The target is the phosphatase-like domain-containing beta-lactamase hydrolase-like protein of Azospirillum.

Target sequence: MPTLSQIADGVYAAGQLHDEDLAELARQGVKVIVNNRPDGEEPGQPTAGHAAEVAAKHGMAYHYIPVGREGPTEQAVDQMAAVLKDAQGPLVAHCRSGARSTNIYQMARARLAGAR

Starting nanobody, numbered sequentially: QVQLVESGGGLVQAGDSLRLSCAASGRTSGLYVFAWFRQAPGKEREFVAAINWSDGSTYYADSVRGRFTISKDNAKNTVNLRMNSLKSEDTAIYYCAADDLEDYRKPGRVWYYDYWGQGTQVTVSS

Modelled complex:
Amino acid sequence: MPTLSQIADGVYAAGQLHDEDLAELARQGVKVIVNNRPDGEEPGQPTAGHAAEVAAKHGMAYHYIPVGREGPTEQAVDQMAAVLKDAQGPLVAHCRSGARSTNIYQMARARLAGAR
Amino acid sequence: QVQLVESGGGLVQAGDSLRLSCAASGRTSGLYVFAWFRQAPGKEREFVAAINWSDGSTYYADSVRGRFTISKDNAKNTVNLRMNSLKSEDTAIYYCAADDLEDYRKPGRVWYYDYWGQGTQVTVSS
């Protein structure tokens, strides 16, 4: 299990998650997984498709919102904002280290605040 | 997992010098580029300087060129930023960043770095 960094109430960022980590997060009461890591960044990296199946088996919602080295698209920020608005419990967003997940979270939160 | 820890920030007067240090630990083998970024209140994080760990090539934002010098210490596994002729506009939180990305032609993009320190405050009063 990578270290979970709390970035807001009920929102956490993490590095790469594997099958056993997803199972453990579900046991801890996590309801939503966001994967911000594009498939194929390194050998042995779990695919978003596989992780989505594992998350579903454990009753967690799963969202694939990749953020590459060029930064997020406007669409990715909108998708992240929608997920945050609709989340029904604790959320973990992950990438390679958690840094990209933390950054897109901040952008999405700013968008939600601006929509008032 | 890589850990970066900045030090050396503080309160200084315009025209003064400061030296920031970034110590890298953990799984540091294979890190290729180290950079300094800064974030002033209410602004986006901006590029300051970068250094290629292998060949020592350096890159600077135009706003700091000629005033700031980035350097490395292989023995201590540290990267330093010497800041001369400080201005009030240099007031910011300064962050160390690192990655194993070999494309150093664009070292100024925040999204190229997965490893970041927590930052050190530099305040320049007039």
């Amino acid at each position: 299990m990578p270290t979970l960094s709390q970035i807001a109430d009920g929102v956490y960022a993490a590095g790469q998650l594997h099958d056993e980590d997803l199972a453990e997060l579900a046991r801890q009461g996590v309801k939503v997984i966001v994967n911000n890591r594009p498939d194929g960044e390194e050998p042995g990296q779990p695919t978003a498709g596989h992780a989505a199946e594992v998350a579903a088996k454990h009753g967690m919602a799963y969202h694939y919102i990749p953020v590459g080295r060029e930064g997020p698209t406007e669409q990715a920020v909108d998708q992240m904002a929608a997920v945050l608005k609709d989340a029904q419990g604790p959320l973990v967003a992950h990438c390679r280290s958690g840094a990209r997940s933390t950054n897109i979270y901040q952008m999405a939160r700013a968008r939600l605040a601006g929509a008032r | 997992q890589v850990q970066l820890v900045e030090s050396g920030g503080g309160l200084v007067q315009a025209g003064d010098s400061l030296r920031l240090s970034c110590a890298a630990s953990g799984r540091t083998s294979g890190l290729y580029v180290f950079a300094w970024f800064r974030q002033a209140p209410g602004k986006e994080r901006e590029f300051v300087a970068a250094i290629n760990w292998s060949d020592g090539s350096t890159y600077y934002a135009d706003s700091v060129r000629g005033r700031f010098t980035i350097s490395k210490d292989n023995a201590k596994n540290t990267v330093n930023l010497r800041m001369n002729s400080l201005k009030s506009e240099d007031t910011a939180i300064y962050y160390c960043a690192a990655d194993d990305l070999e494309d150093y032609r664009k070292p100024g993009r925040v999204w190229y770095y997965d490893y970041w320190g927590q930052g050190t405050q530099v305040t320049v009063s007039s």

All structures here are computed, so every effect on binding is a prediction, not a measurement.

## Variant 1

Q: Is D114I predicted to be beneficial, detrimental or neutral?

A: Detrimental. Asp114, in the binder's CDR3 loop, forms salt bridges with target Arg69, Arg96 and Arg100, lies against Arg96, and hydrogen-bonds through its backbone to target Ser97. With isoleucine, the complex cannot be modelled reliably, probably because a hydrocarbon side chain cannot offset this clustered positive charge. The starting design remains the template.

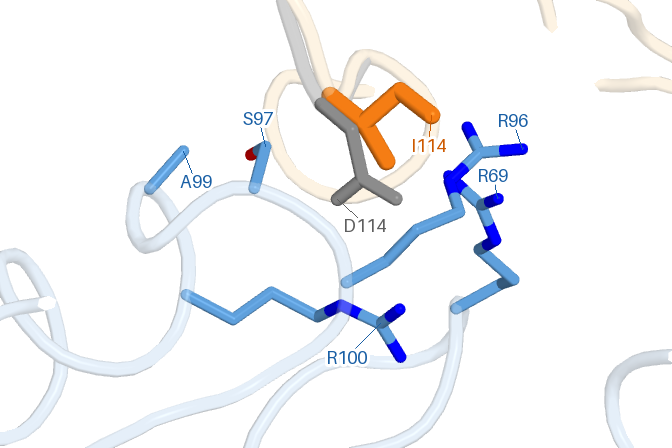
D114I overlaid on the template's pose near target Arg69, Arg96 and Arg100, with the old side chain gray, the new one orange and target residues blue. In every panel, a dashed line is a polar contact in that particular model; the text goes by what most predictions agree on, which may be fewer bonds.

## Variant 2

Q: How would binding shift if the binder took on D114A?

A: It would likely weaken. Alanine also leaves the binding mode uncertain. Since it is too small to crowd the target's arginines, the missing carboxylate seems a better explanation than bulk.

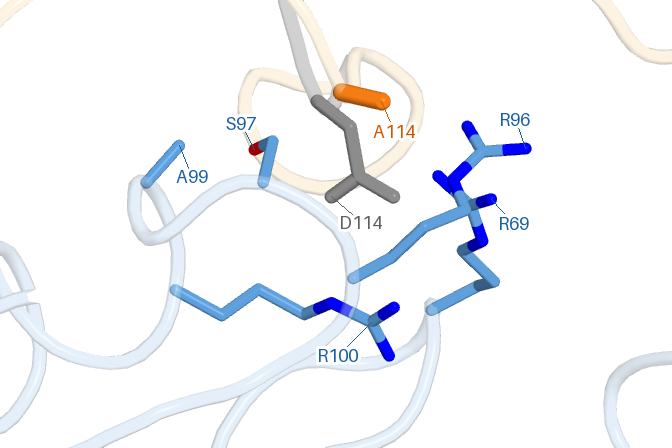
D114A overlaid on the template's pose near target Arg69, Arg96 and Arg100.

## Variant 3

Q: Does W111L+D114Y+Y115T improve recognition of the target?

A: No, predicted recognition worsens. In the template, binder Trp111 rests on a largely nonpolar patch formed by target Val67, Gly71, Pro72, Arg100, Asn103 and Met107, while binder Tyr115 lies against target Ser97. The variant loses both aromatics along with the Asp114 charge and has no dependable placement. The mutations' separate effects are unknown.

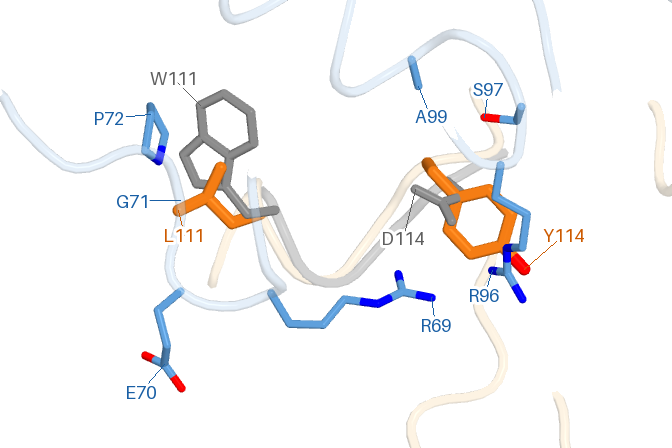
W111L and D114Y overlaid on the template's pose near target Arg69, Pro72 and Arg96.

## Variant 4

Q: In what direction, if any, would R109Q move binding?

A: Predicted binding stays about level. Binder Arg109 only grazes target Glu70, and glutamine similarly brushes target Arg69, so little seems at stake here. The template keeps arginine.

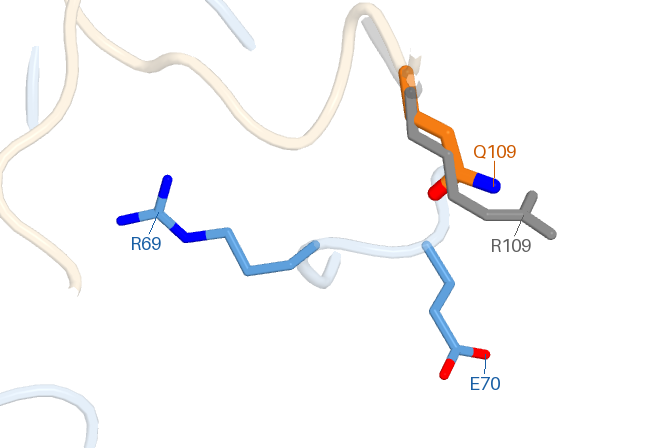
R109Q beside target Arg69 and Glu70.

## Variant 5

Q: Which label fits the prediction for D100G+R109Q+D114G: beneficial, detrimental or neutral?

A: Detrimental. Binder Asp100 and Asp114 both pair with target Arg96 in the template, and the variant's position on the target is unresolved. R109Q was tolerated alone, which points to the glycines: they remove negative charge and may loosen the loop.

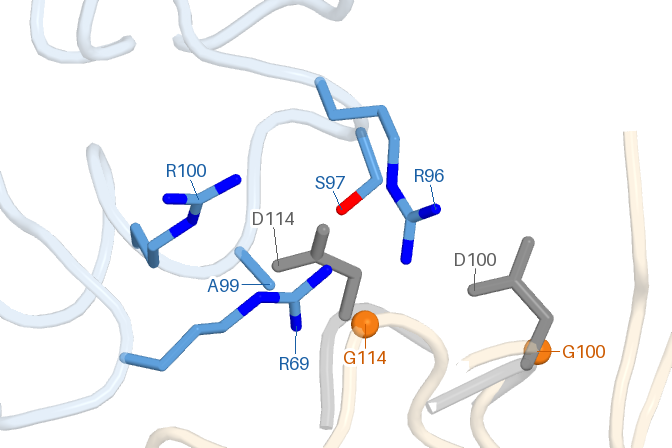
D114G and D100G overlaid on the template's pose near target Arg69, Arg96 and Arg100.

## Variant 6

Q: How would binding respond to K106L+G108S+W111F?

A: It would probably not shift. Binder positions 106 and 108 make no lasting target contact before or after. Phe111 covers the same target residues as tryptophan, suggesting that a smaller aromatic suffices. None of these mutations is carried forward.

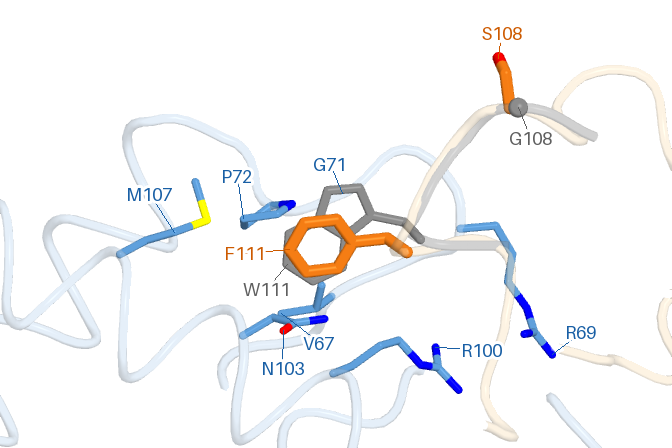
W111F and G108S, with target Val67, Pro72 and Met107.

## Variant 7

Q: Does D100Y confer better recognition of the target?

A: No, recognition is expected to worsen. Tyrosine cannot reproduce binder Asp100's salt bridge with target Arg96, and no trustworthy complex emerges. Lost charge or added bulk could be responsible, even with Asp114 intact.

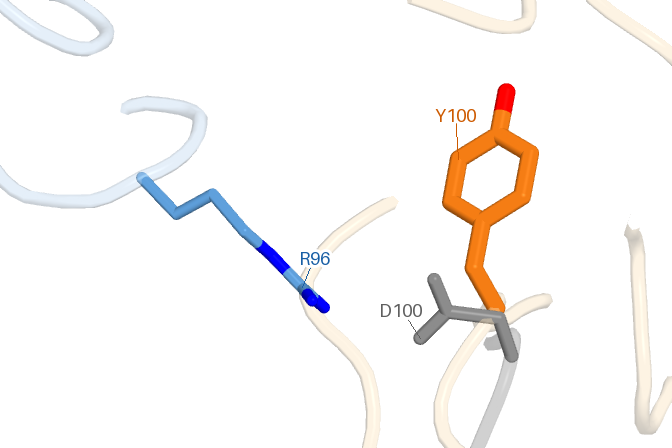
D100Y beside target Arg96.

## Variant 8

Q: Which way, if either, would V110Y+W111T+D114S move binding?

A: Downward, by prediction. Binder Val110 only skims target Asn103, but the other mutations remove the ring at 111 and the carboxylate at 114. Those losses plausibly explain why the variant finds no clear placement, though none is isolated here.

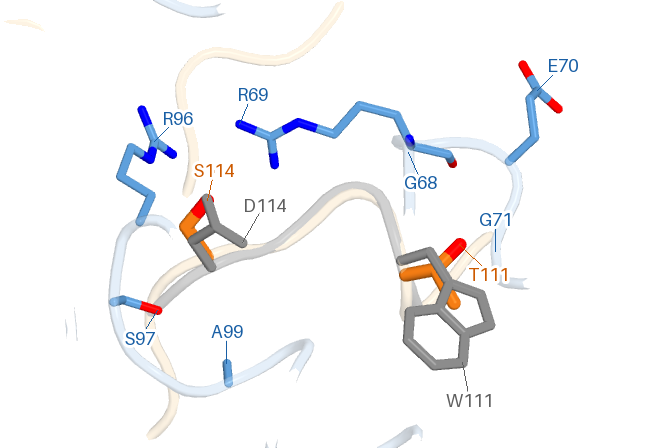
W111T and D114S overlaid on the template's pose near target Arg69, Gly71 and Arg96.

## Variant 9

Q: Is V110I+Y113T+D114E expected to be beneficial, detrimental or neutral?

A: Detrimental. Binder Val110 and Tyr113 are peripheral, the latter lightly touching target Arg69 and Ala99. Glutamate preserves the charge at 114, yet the modelled complex is unreliable. Its extra length may misplace the carboxylate, or the other mutations may disturb the loop.

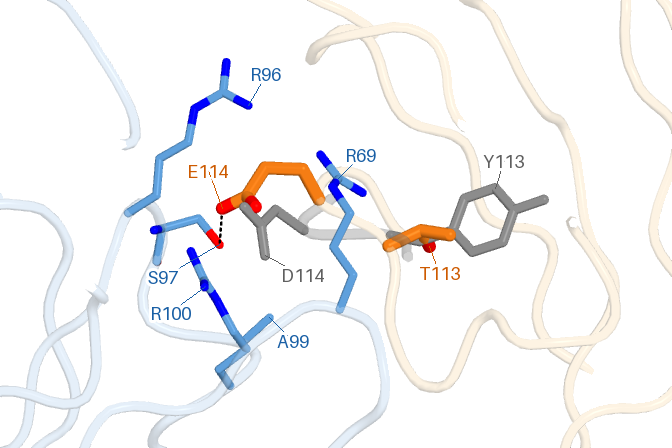
D114E and Y113T near target Arg69, Arg96 and Ala99.

## Variant 10

Q: How would binding shift with K106Y+W111F+Y112A?

A: It would probably strengthen. Binder Phe111 retains tryptophan's contacts and also reaches target Arg69. Ala112 keeps the hydrogen bond that the Tyr112 backbone made to Arg69 and adds one between the two backbones. Binder position 106 still has no persistent contact. A closer fit around Arg69 may explain the gain, but no single mutation can be credited. This variant becomes the template.

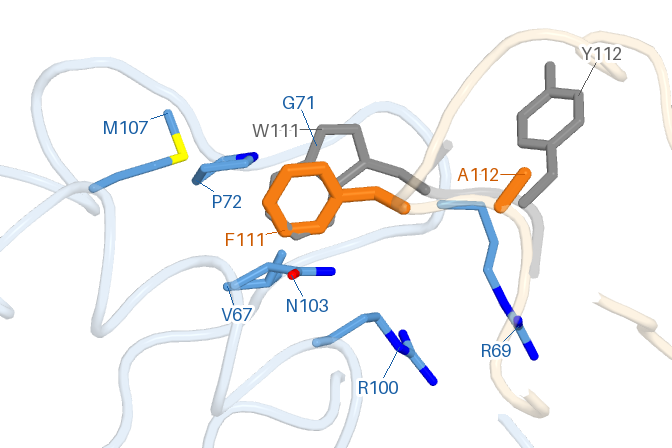
W111F and Y112A with target Arg69, Pro72 and Met107.

## Variant 11

Q: Does P107I improve recognition of the target?

A: Yes, predicted recognition improves greatly. Neither proline nor isoleucine at this CDR3 position stays in touch with the target. Elsewhere, however, binder Asp100 gains a salt bridge with target Arg69, and binder Tyr106 settles against target Arg69 and Glu70. Removing proline's backbone constraint may let the loop fit better. The template now includes Ile107.

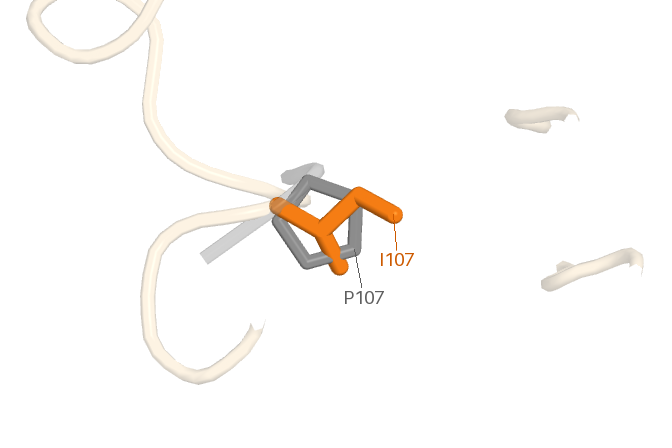
P107I, with no target residue close enough to draw.

## Variant 12

Q: In what direction, if any, would D114S move binding?

A: Sharply downward, in the prediction. In this template, binder Asp114 forms salt bridges with target Arg96 and Arg100. Serine offers a hydroxyl but no charge, which probably explains why the binding mode becomes uncertain.

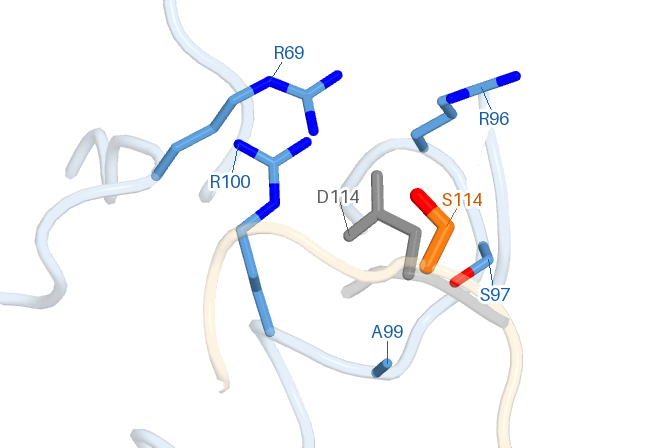
D114S near target Arg96, Ser97 and Arg100.

## Variant 13

Q: Is the predicted effect of R109K+F111R+D114T beneficial, detrimental or neutral?

A: Strongly detrimental. Binder Arg109 now hydrogen-bonds to the backbone of target Glu70, which the shorter lysine may not reach. Arg111 puts positive charge where a ring sat beside target Arg100, and Thr114 lacks the carboxylate. Any of these could contribute to the lack of a dependable complex.

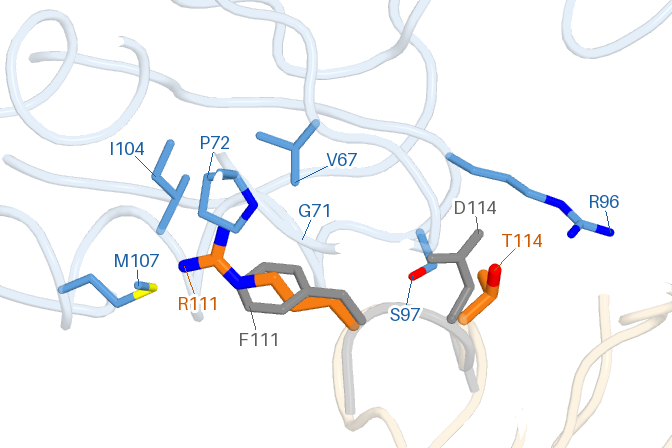
F111R and D114T overlaid on the template's pose near target Val67, Arg96 and Met107.

## Variant 14

Q: How would binding shift if the binder took on Y115W?

A: It would probably strengthen. Binder Tyr115 lies against target Arg96 and Ser97, whereas tryptophan keeps only the Ser97 contact. The contacts do not explain the gain, although the broader ring may fit this surface better. Trp115 joins the template.

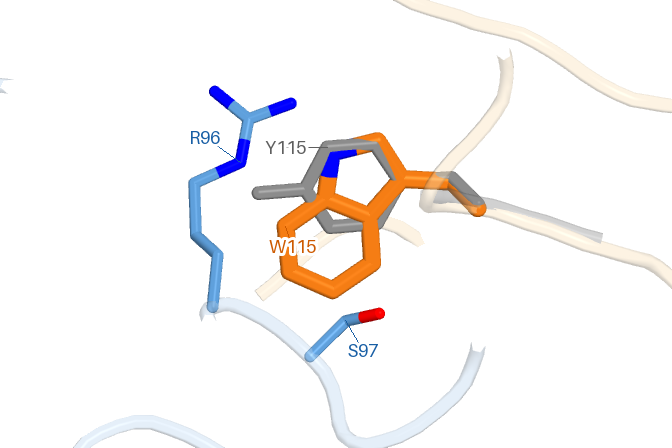
Y115W beside target Arg96 and Ser97.

## Variant 15

Q: Does N52I confer improved recognition of the target?

A: No; predicted recognition is essentially unaffected. Binder position 52, in CDR2, makes no sustained contact with either side chain. Binder Leu101 newly meets target Arg69, without evident benefit. The template keeps Asn52.

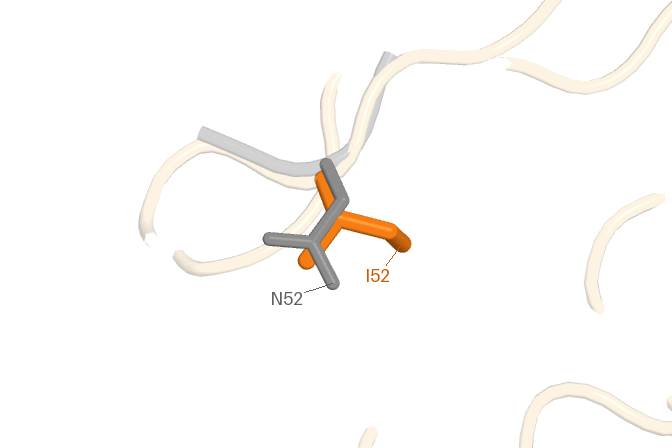
N52I, with no target residue near enough to show.

## Variant 16

Q: Which way, if either, would F111I move binding?

A: Predicted binding falls steeply. Binder Phe111 spans the target patch around Val67, Pro72 and Met107, and with isoleucine the binder has no reliable placement. Hydrophobicity alone appears insufficient: a branched side chain probably cannot cover this surface as a flat ring does.

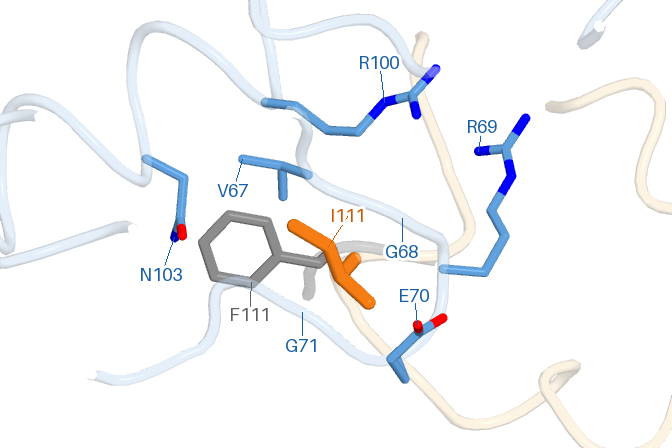
F111I near target Val67, Gly71 and Arg100.

## Variant 17

Q: Is D114N predicted to be beneficial, detrimental or neutral?

A: Strongly detrimental. Asparagine nearly matches aspartate's shape but cannot form its salt bridges with target Arg69, Arg96 and Arg100. The complex becomes uncertain, the clearest hint that charge itself matters at binder position 114.

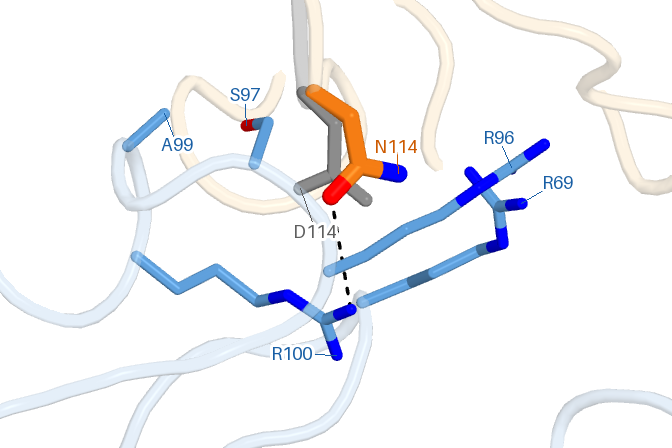
D114N near target Arg69, Arg96 and Arg100.

## What the target wants

The best design is variant 14, carrying K106Y+P107I+W111F+Y112A+Y115W. It has a confidently modelled interface and is predicted to bind far better than the starting nanobody.

Final sequence: QVQLVESGGGLVQAGDSLRLSCAASGRTSGLYVFAWFRQAPGKEREFVAAINWSDGSTYYADSVRGRFTISKDNAKNTVNLRMNSLKSEDTAIYYCAADDLEDYRYIGRVFAYDWWGQGTQVTVSS

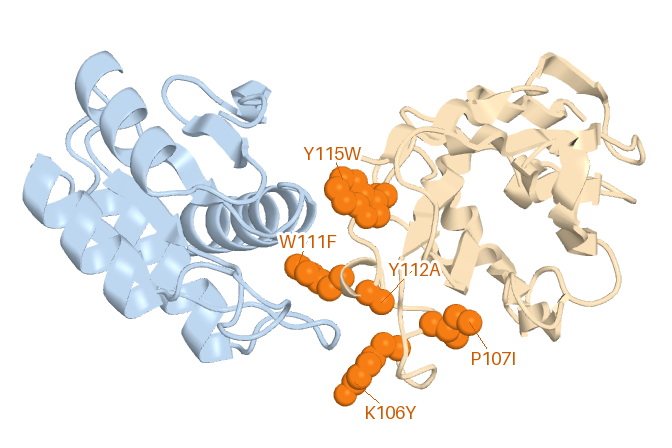
The final complex, with the target pale blue, the binder pale orange and side chains that differ from the start as orange spheres.

The predictions favor a CDR3 that brings negative charge to the target's arginines and an aromatic ring to the neighboring patch. Binder Asp99 and Asp100 pair with target Arg69 and Arg96, while binder Asp114 engages both of those and Arg100. Binder position 111 suits phenylalanine or tryptophan, lying across target Val67, Gly71, Pro72, Arg100, Asn103 and Met107.

Around this core, the models favor tryptophan at binder position 115, against target Ser97, and isoleucine over proline at 107, which apparently helps binder Tyr106 reach target Arg69 and Glu70. Binder Arg109 bonds to the Glu70 backbone, and position 112 accepts alanine. The predictions argue against replacing binder Asp100 or Asp114, even with a close mimic such as Asn114, and against nonaromatic side chains at 111.